Scientist: The target is the coenzyme Q (ubiquinone) biosynthesis protein Coq4 from Limnothrix.

Target sequence: MQKLPSLQFSGQLFSAETLFQWVDRLSDRLGLSQPPVVTREQLQACPPQSLGREWIELVTRHGYPLLTSGPRRKQLHDAIHVLTGYGTDDWGELEVQVFLLGCKFRHLHLPIVAGLLRRLGRSGQLTGPWRDRVQAAYRRGQAAADTFDPDNWPAEYLLDMPVVTVRECLGIPAQ

Starting minibinder: DEEDQKVFNEAFDIFFESKDFKEFKKKAKKIPIKNSKLKILFYLAFYLFFNNSPSDEELAEIAKKLEEEALK

Predicted complex (target, then binder):
Amino acid sequence: MQKLPSLQFSGQLFSAETLFQWVDRLSDRLGLSQPPVVTREQLQACPPQSLGREWIELVTRHGYPLLTSGPRRKQLHDAIHVLTGYGTDDWGELEVQVFLLGCKFRHLHLPIVAGLLRRLGRSGQLTGPWRDRVQAAYRRGQAAADTFDPDNWPAEYLLDMPVVTVRECLGIPAQ
Amino acid sequence: DEEDQKVFNEAFDIFFESKDFKEFKKKAKKIPIKNSKLKILFYLAFYLFFNNSPSDEELAEIAKKLEEEALK
């Protein structure tokens, strides 16, 4: 019998891996899990500078697995890094999460943001005008919100298009 | 959820206008957050925006205080 993870104020609450496990479990219980949206083979076949090619190169460069389980938004997560240009380190992930909150608020983003802020603060990475970086990411998401739906955008139909063209079509402002 | 987006947009506006968490919390009281677990996470996230290096003990203390307030 599988139990829902409880909300805790320990290190488990602020672990991104624990939160992704909660998303997977909740998605399975609610029937929100989806078959793979894209395959490695599809992405590898895409032309240079396209959404699909940049996506597979990003996950390959960093040794990440291609996300093929859970809800659509999770499976498309690394493509958001390609579209926004935000890095894959903790700071870049914070920027992506805040961007997504500006596009379309989801409750599950808040624990992720809290965990990233704690890690960045403990590692001394919240320095300089870091509030301006957060604000810029949030307002960029707000600006995209009319045309970009992080849950439903048609990534699998845009794989062959240049990243710049996809970003413009989705209404995502340049960085 | 459009209502949740509006709530969160207002919260960020208040955050950028506020000098510290105390001022944020006072101004944000008017925002109706129905789910008490979400309310706790909401205030913890914004606490961390203002106080980026709390000890584990400090964070646990503020989380406990927020839980007590949410039960009222």

Colleague: All structures and binding effects here are computed predictions, not measurements.

Scientist: I'm deciding whether to order F12H. Does it bind better or worse than the start?

Colleague: Worse, by prediction. It puts a smaller, more polar ring in the binder's first helix. Neither design has a reliably modelled position on the target, so no contact explains the drop. The start remains the working design.

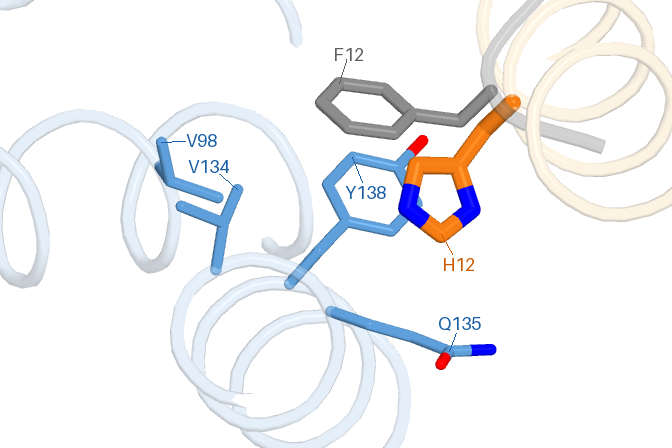
F12H with target Val98, Val134, Gln135 and Tyr138, showing the old side chain in gray, the new in orange and target residues in blue. Only one of the repeated predictions is pictured each time, with dashes for its possible hydrogen bonds; the text follows the consensus of the predictions, so the two can differ.

Scientist: What does N9T+F16N do to binding?

Colleague: It is predicted to impair it. The first helix trades an amide for a branched alcohol and an aromatic ring for an amide. Docking stays uncertain, and neither change is kept.

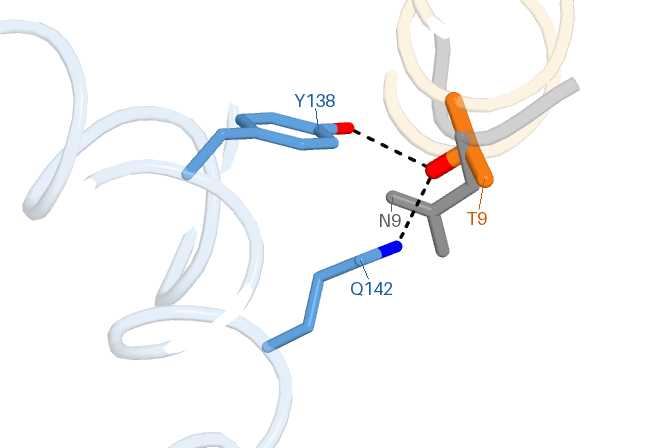
N9T with target Tyr138 and Gln142.

Scientist: Is F12H+N52Q likely to hurt the interaction?

Colleague: Yes, it likely does. His12 returns alongside a longer amide in the loop after the binder's third helix. There are still no dependable contacts to interpret, so the start stands.

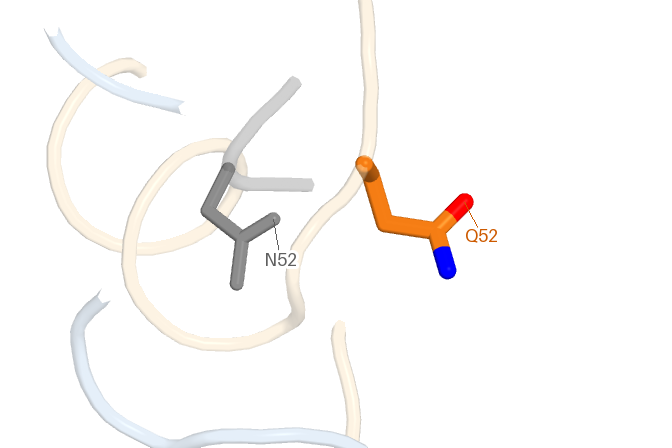
N52Q, with the old binder overlaid on the new pose and no target residue near enough to draw.

Scientist: Does L44A+F49N+F50M bind better or worse?

Colleague: Worse; computed binding drops. The third helix gives up a leucine and two aromatic rings. Losing hydrophobic surface could matter, but with the placement unresolved that is a guess. These changes are left behind.

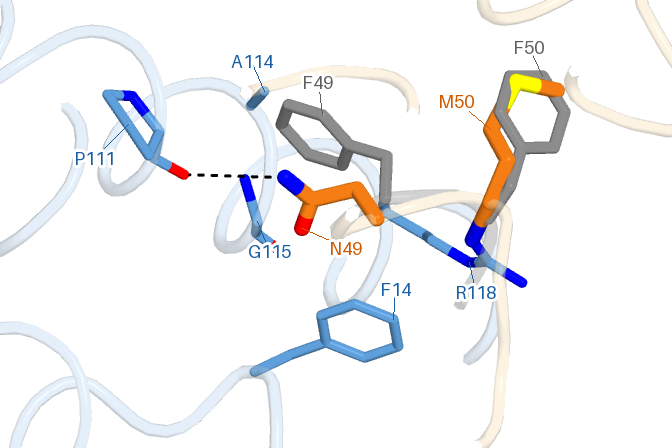
F49N and F50M with target Phe14, Pro111, Ala114, Gly115 and Arg118, the old binder overlaid on the new pose.

Scientist: Explain the effect of D13S+F49H.

Colleague: It weakens predicted binding. The first helix loses a negative charge and the third gets a more polar ring. The model cannot settle on a binding mode, leaving the cause open and the start in place.

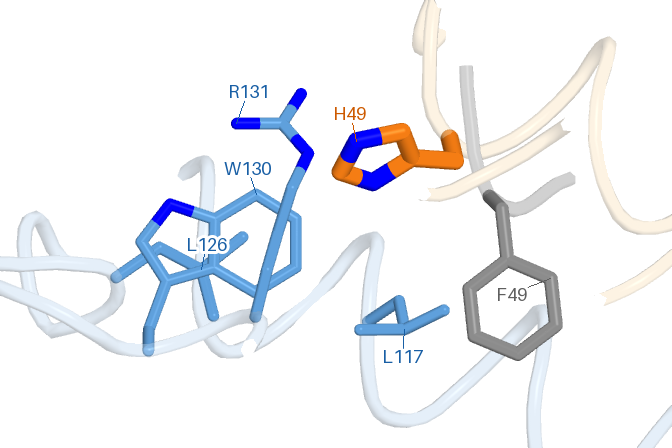
F49H with target Leu117, Leu126, Trp130 and Arg131, the old binder overlaid on the new pose.

Scientist: Would F12D+F42I+F49Q hurt?

Colleague: Yes, that is the expectation. Three binder phenylalanines give way to an acid, a branched hydrocarbon and an amide. With no trustworthy geometry, none can be singled out, and all are discarded.

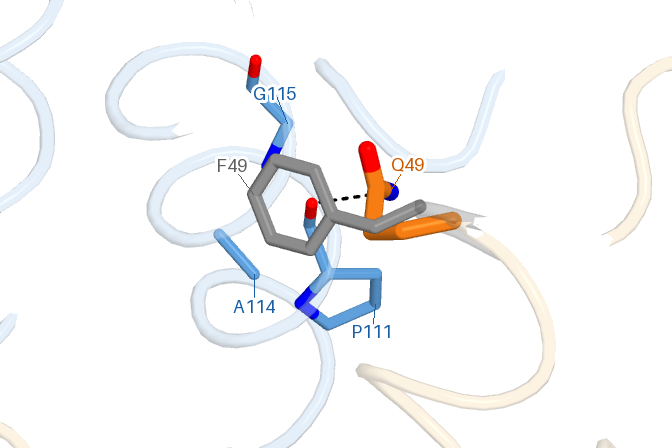
F49Q with target Pro111, Ala114 and Gly115, the old binder overlaid on the new pose.

Scientist: Is A63D a better or worse one to order?

Colleague: Worse, according to the model. Aspartate adds charge to the binder's fourth helix and generally suits helices less than alanine, but the complex is too uncertain to confirm a cause. The start is still the working design.

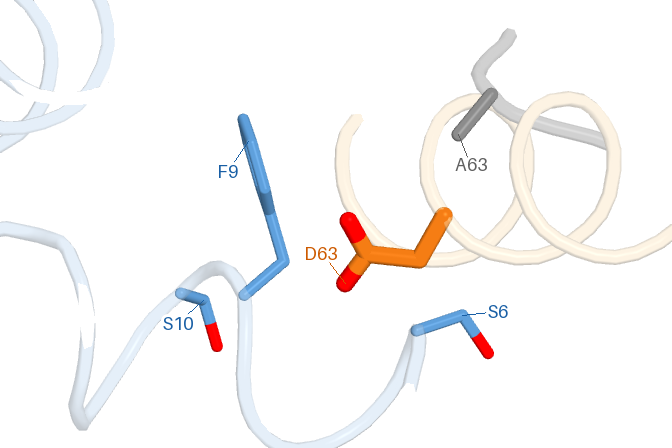
A63D with target Ser6, Phe9 and Ser10.

Scientist: What does F15Y do?

Colleague: It greatly enhances predicted binding. The binder, previously without a definite placement, now has one. Tyr15 in its first helix rests against target Arg131 and hydrogen bonds to it through both side chain and backbone. Tyrosine keeps the ring and adds a hydroxyl, which suits arginine's flat, polar end and plausibly helps fix the orientation. This becomes the working design.

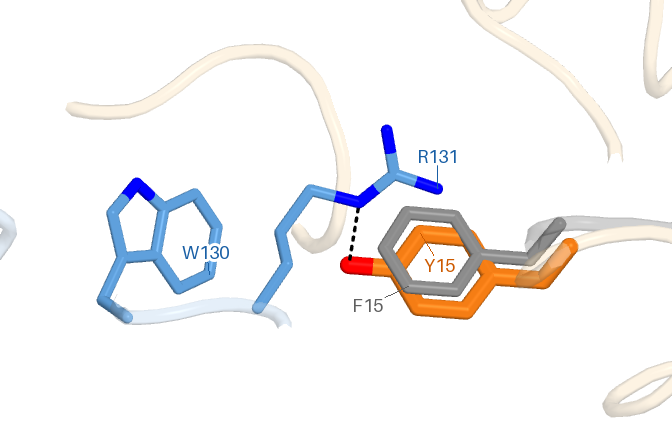
F15Y with target Trp130 and Arg131.

Scientist: Is L48I+F50M likely to hurt that design?

Colleague: Yes, it probably does. In the third helix, Leu48 lies against target Ala114, Leu117 and Arg118, whereas isoleucine misses Leu117. Phe50 leans on target Arg131, which methionine only grazes. Binder Tyr15 also loses a hydrogen bond to Arg131, and other packing rearranges. Weaker support around that arginine may outweigh the new contacts at target Leu110 and Ala114, though the two changes can't be separated. The working design keeps only F15Y.

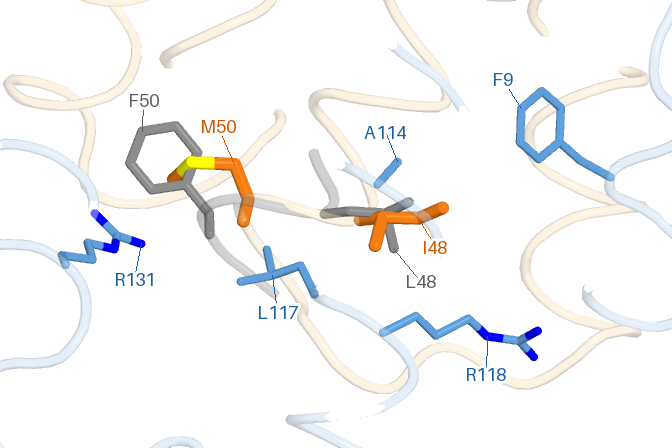
L48I and F50M with target Phe9, Ala114, Leu117, Arg118 and Arg131.

Scientist: Does F12V+P54A bind better or worse?

Colleague: Better; modelled binding improves. Val12 contacts target Tyr138, as phenylalanine did. In the loop, Pro54 only brushes target Arg118, while the Ala54 backbone hydrogen bonds to Arg118 and Arg122. Replacing proline may let the loop present its backbone more favorably.

The binder also shifts. Its Ala45 reaches target Leu110, and its Phe49 gains Leu110 and Ala114, while some first-helix contacts with target Arg131, Val134 and Gln142 disappear. Neither change can take sole credit, and both join the working design.

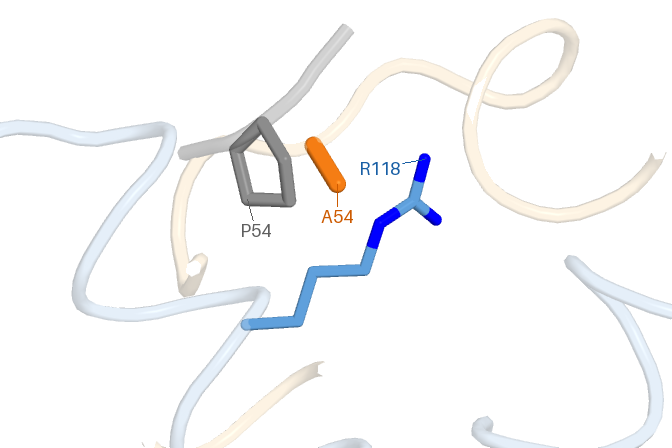
P54A with target Arg118.

Scientist: Explain what F49M does.

Colleague: It severely impairs predicted binding. Binder Phe49 covers Leu110, Val113, Ala114 and Leu117 along a target helix. Methionine retains only Leu117, and binder Asn52 loses its own contact there. Methionine is hydrophobic too, so this patch seems to need the breadth and rigidity of a ring. Phe49 stays.

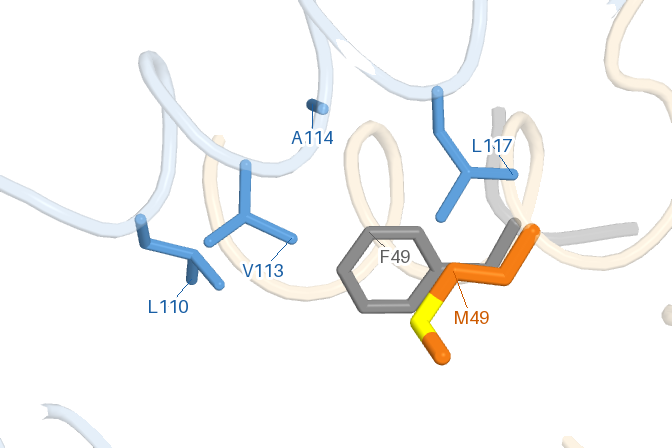
F49M with target Leu110, Val113, Ala114 and Leu117.

Scientist: Would F16Y+L41M+N52P harm the interaction?

Colleague: No, it should help. Phe16 simply touches target Gln135, while Tyr16 lies against both Arg131 and Gln135 and hydrogen bonds to their backbone. In the third helix, Leu41 has no lasting contact, but Met41 reaches target Pro111. In the loop, Pro52 keeps asparagine's contacts with target Leu117 and Leu126 and exchanges Gly121 for Trp130, nonpolar surroundings that suit its ring.

Binder Leu44, Leu48 and Leu59 also gather around target Phe9. Any of this could contribute, and all three changes go into the working design.

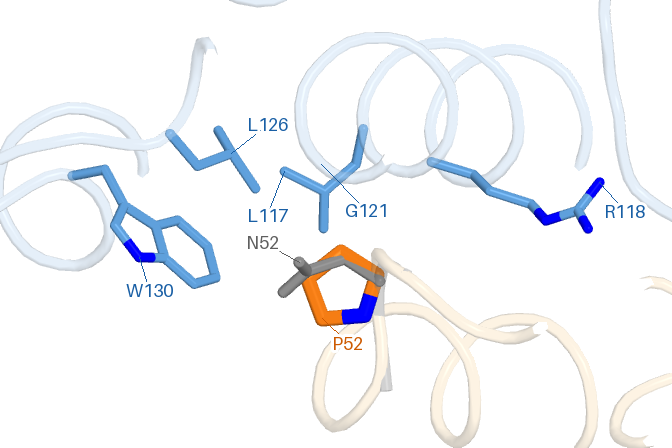
N52P with target Leu117, Arg118, Gly121, Leu126 and Trp130.

Scientist: Is N9D+A45V better or worse?

Colleague: Neither; predicted binding is about the same. Asp9 keeps asparagine's hydrogen bond to target Tyr138 and adds one to Gln142. Val45 touches target Leu110, just as alanine does. Elsewhere contacts are traded: binder Phe49, for instance, gains target Trp130 but loses Leu110. Gains and losses may cancel, so an extra hydrogen bond need not mean progress. The working design is unchanged.

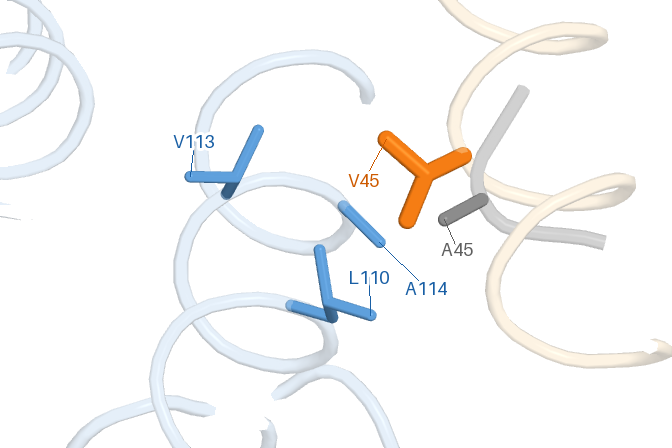
A45V with target Leu110, Val113 and Ala114.

Scientist: What does V12S do?

Colleague: It lowers expected binding. Serine still touches target Tyr138, but offers its ring less nonpolar surface, and binder Leu44 loses target Phe9. A preference for a hydrophobic residue at 12 would also fit the earlier histidine and aspartate variants, although their geometry is uncertain. Val12 is retained.

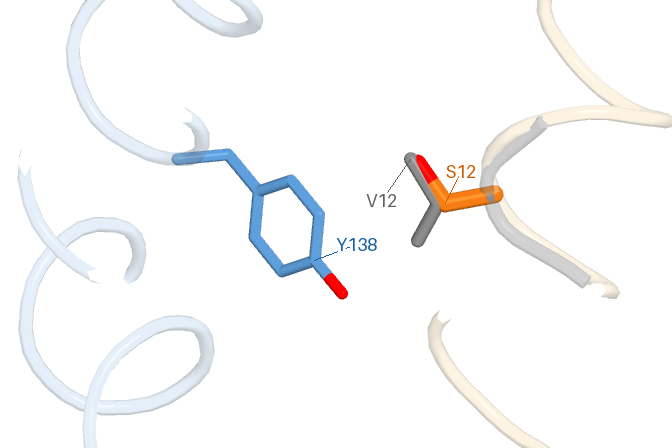
V12S with target Tyr138.

Scientist: Is Y16Q+S55Q likely to hurt?

Colleague: Yes, the predicted loss is large. Gln16 touches and hydrogen bonds to target Gln135, but lacks tyrosine's packing on Arg131 and its bonds to the target backbone. In the loop, Gln55 bonds to target Arg122, which serine only skims, yet binder Ser53 loses its backbone bond to that arginine. Binder Leu44 and Leu48 also leave target Phe9, with Leu44 meeting Phe14 instead. Losing the ring at 16 is a plausible cause, consistent with the earlier F16N variant, but neither variant isolates it. Both changes are dropped.

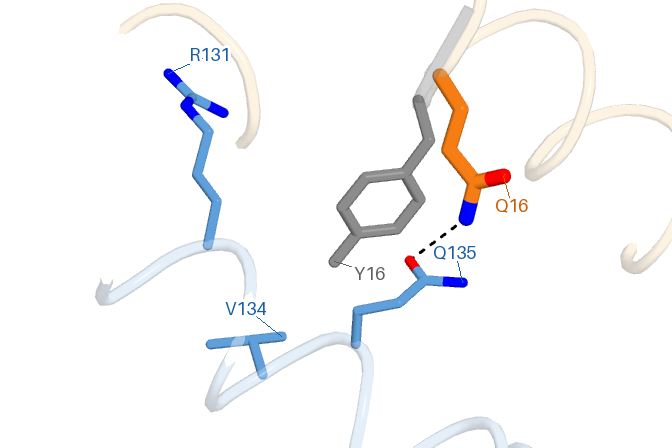
Y16Q with target Arg131, Val134 and Gln135.

Scientist: Which design is best overall?

Colleague: The one carrying F12V+F15Y+F16Y+L41M+N52P+P54A. Its predicted binding is far better than the start's, with a confidently modelled interface.

Final sequence: DEEDQKVFNEAVDIYYESKDFKEFKKKAKKIPIKNSKLKIMFYLAFYLFFNPSASDEELAEIAKKLEEEALK

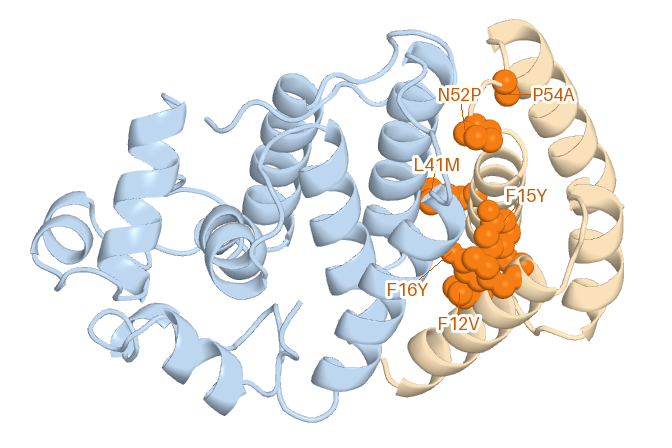
The final complex, with the target in pale blue, the binder in pale orange and side chains that differ from the start as orange spheres.

Scientist: What does this target want from a binder?

Colleague: The predictions favor a hydrophobic center with hydrogen bonds around it. The clearest single-change evidence supports binder Tyr15 at target Arg131, the Phe49 ring across the patch from Leu110 to Leu117, and nonpolar Val12 against Tyr138.

Combined changes support binder Tyr16 beside target Arg131 and Gln135, Met41 at Pro111, and a loop with Pro52 near Trp130 and the Ala54 backbone facing Arg118 and Arg122. Binder Leu44, Leu48 and Leu59 supply hydrophobic packing for target Phe9. Binder Asp4, Gln5 and Phe8 engage the region from target Leu101 to Leu110, and Asp56 forms a salt bridge with target Arg118, though no variant tests those four.

The predictions argue against removing the ring at binder position 49 or putting a polar residue at 12 and, less conclusively, against giving up Tyr16, Leu48 or Phe50. They give no reason to trade broad packing for one more hydrogen bond.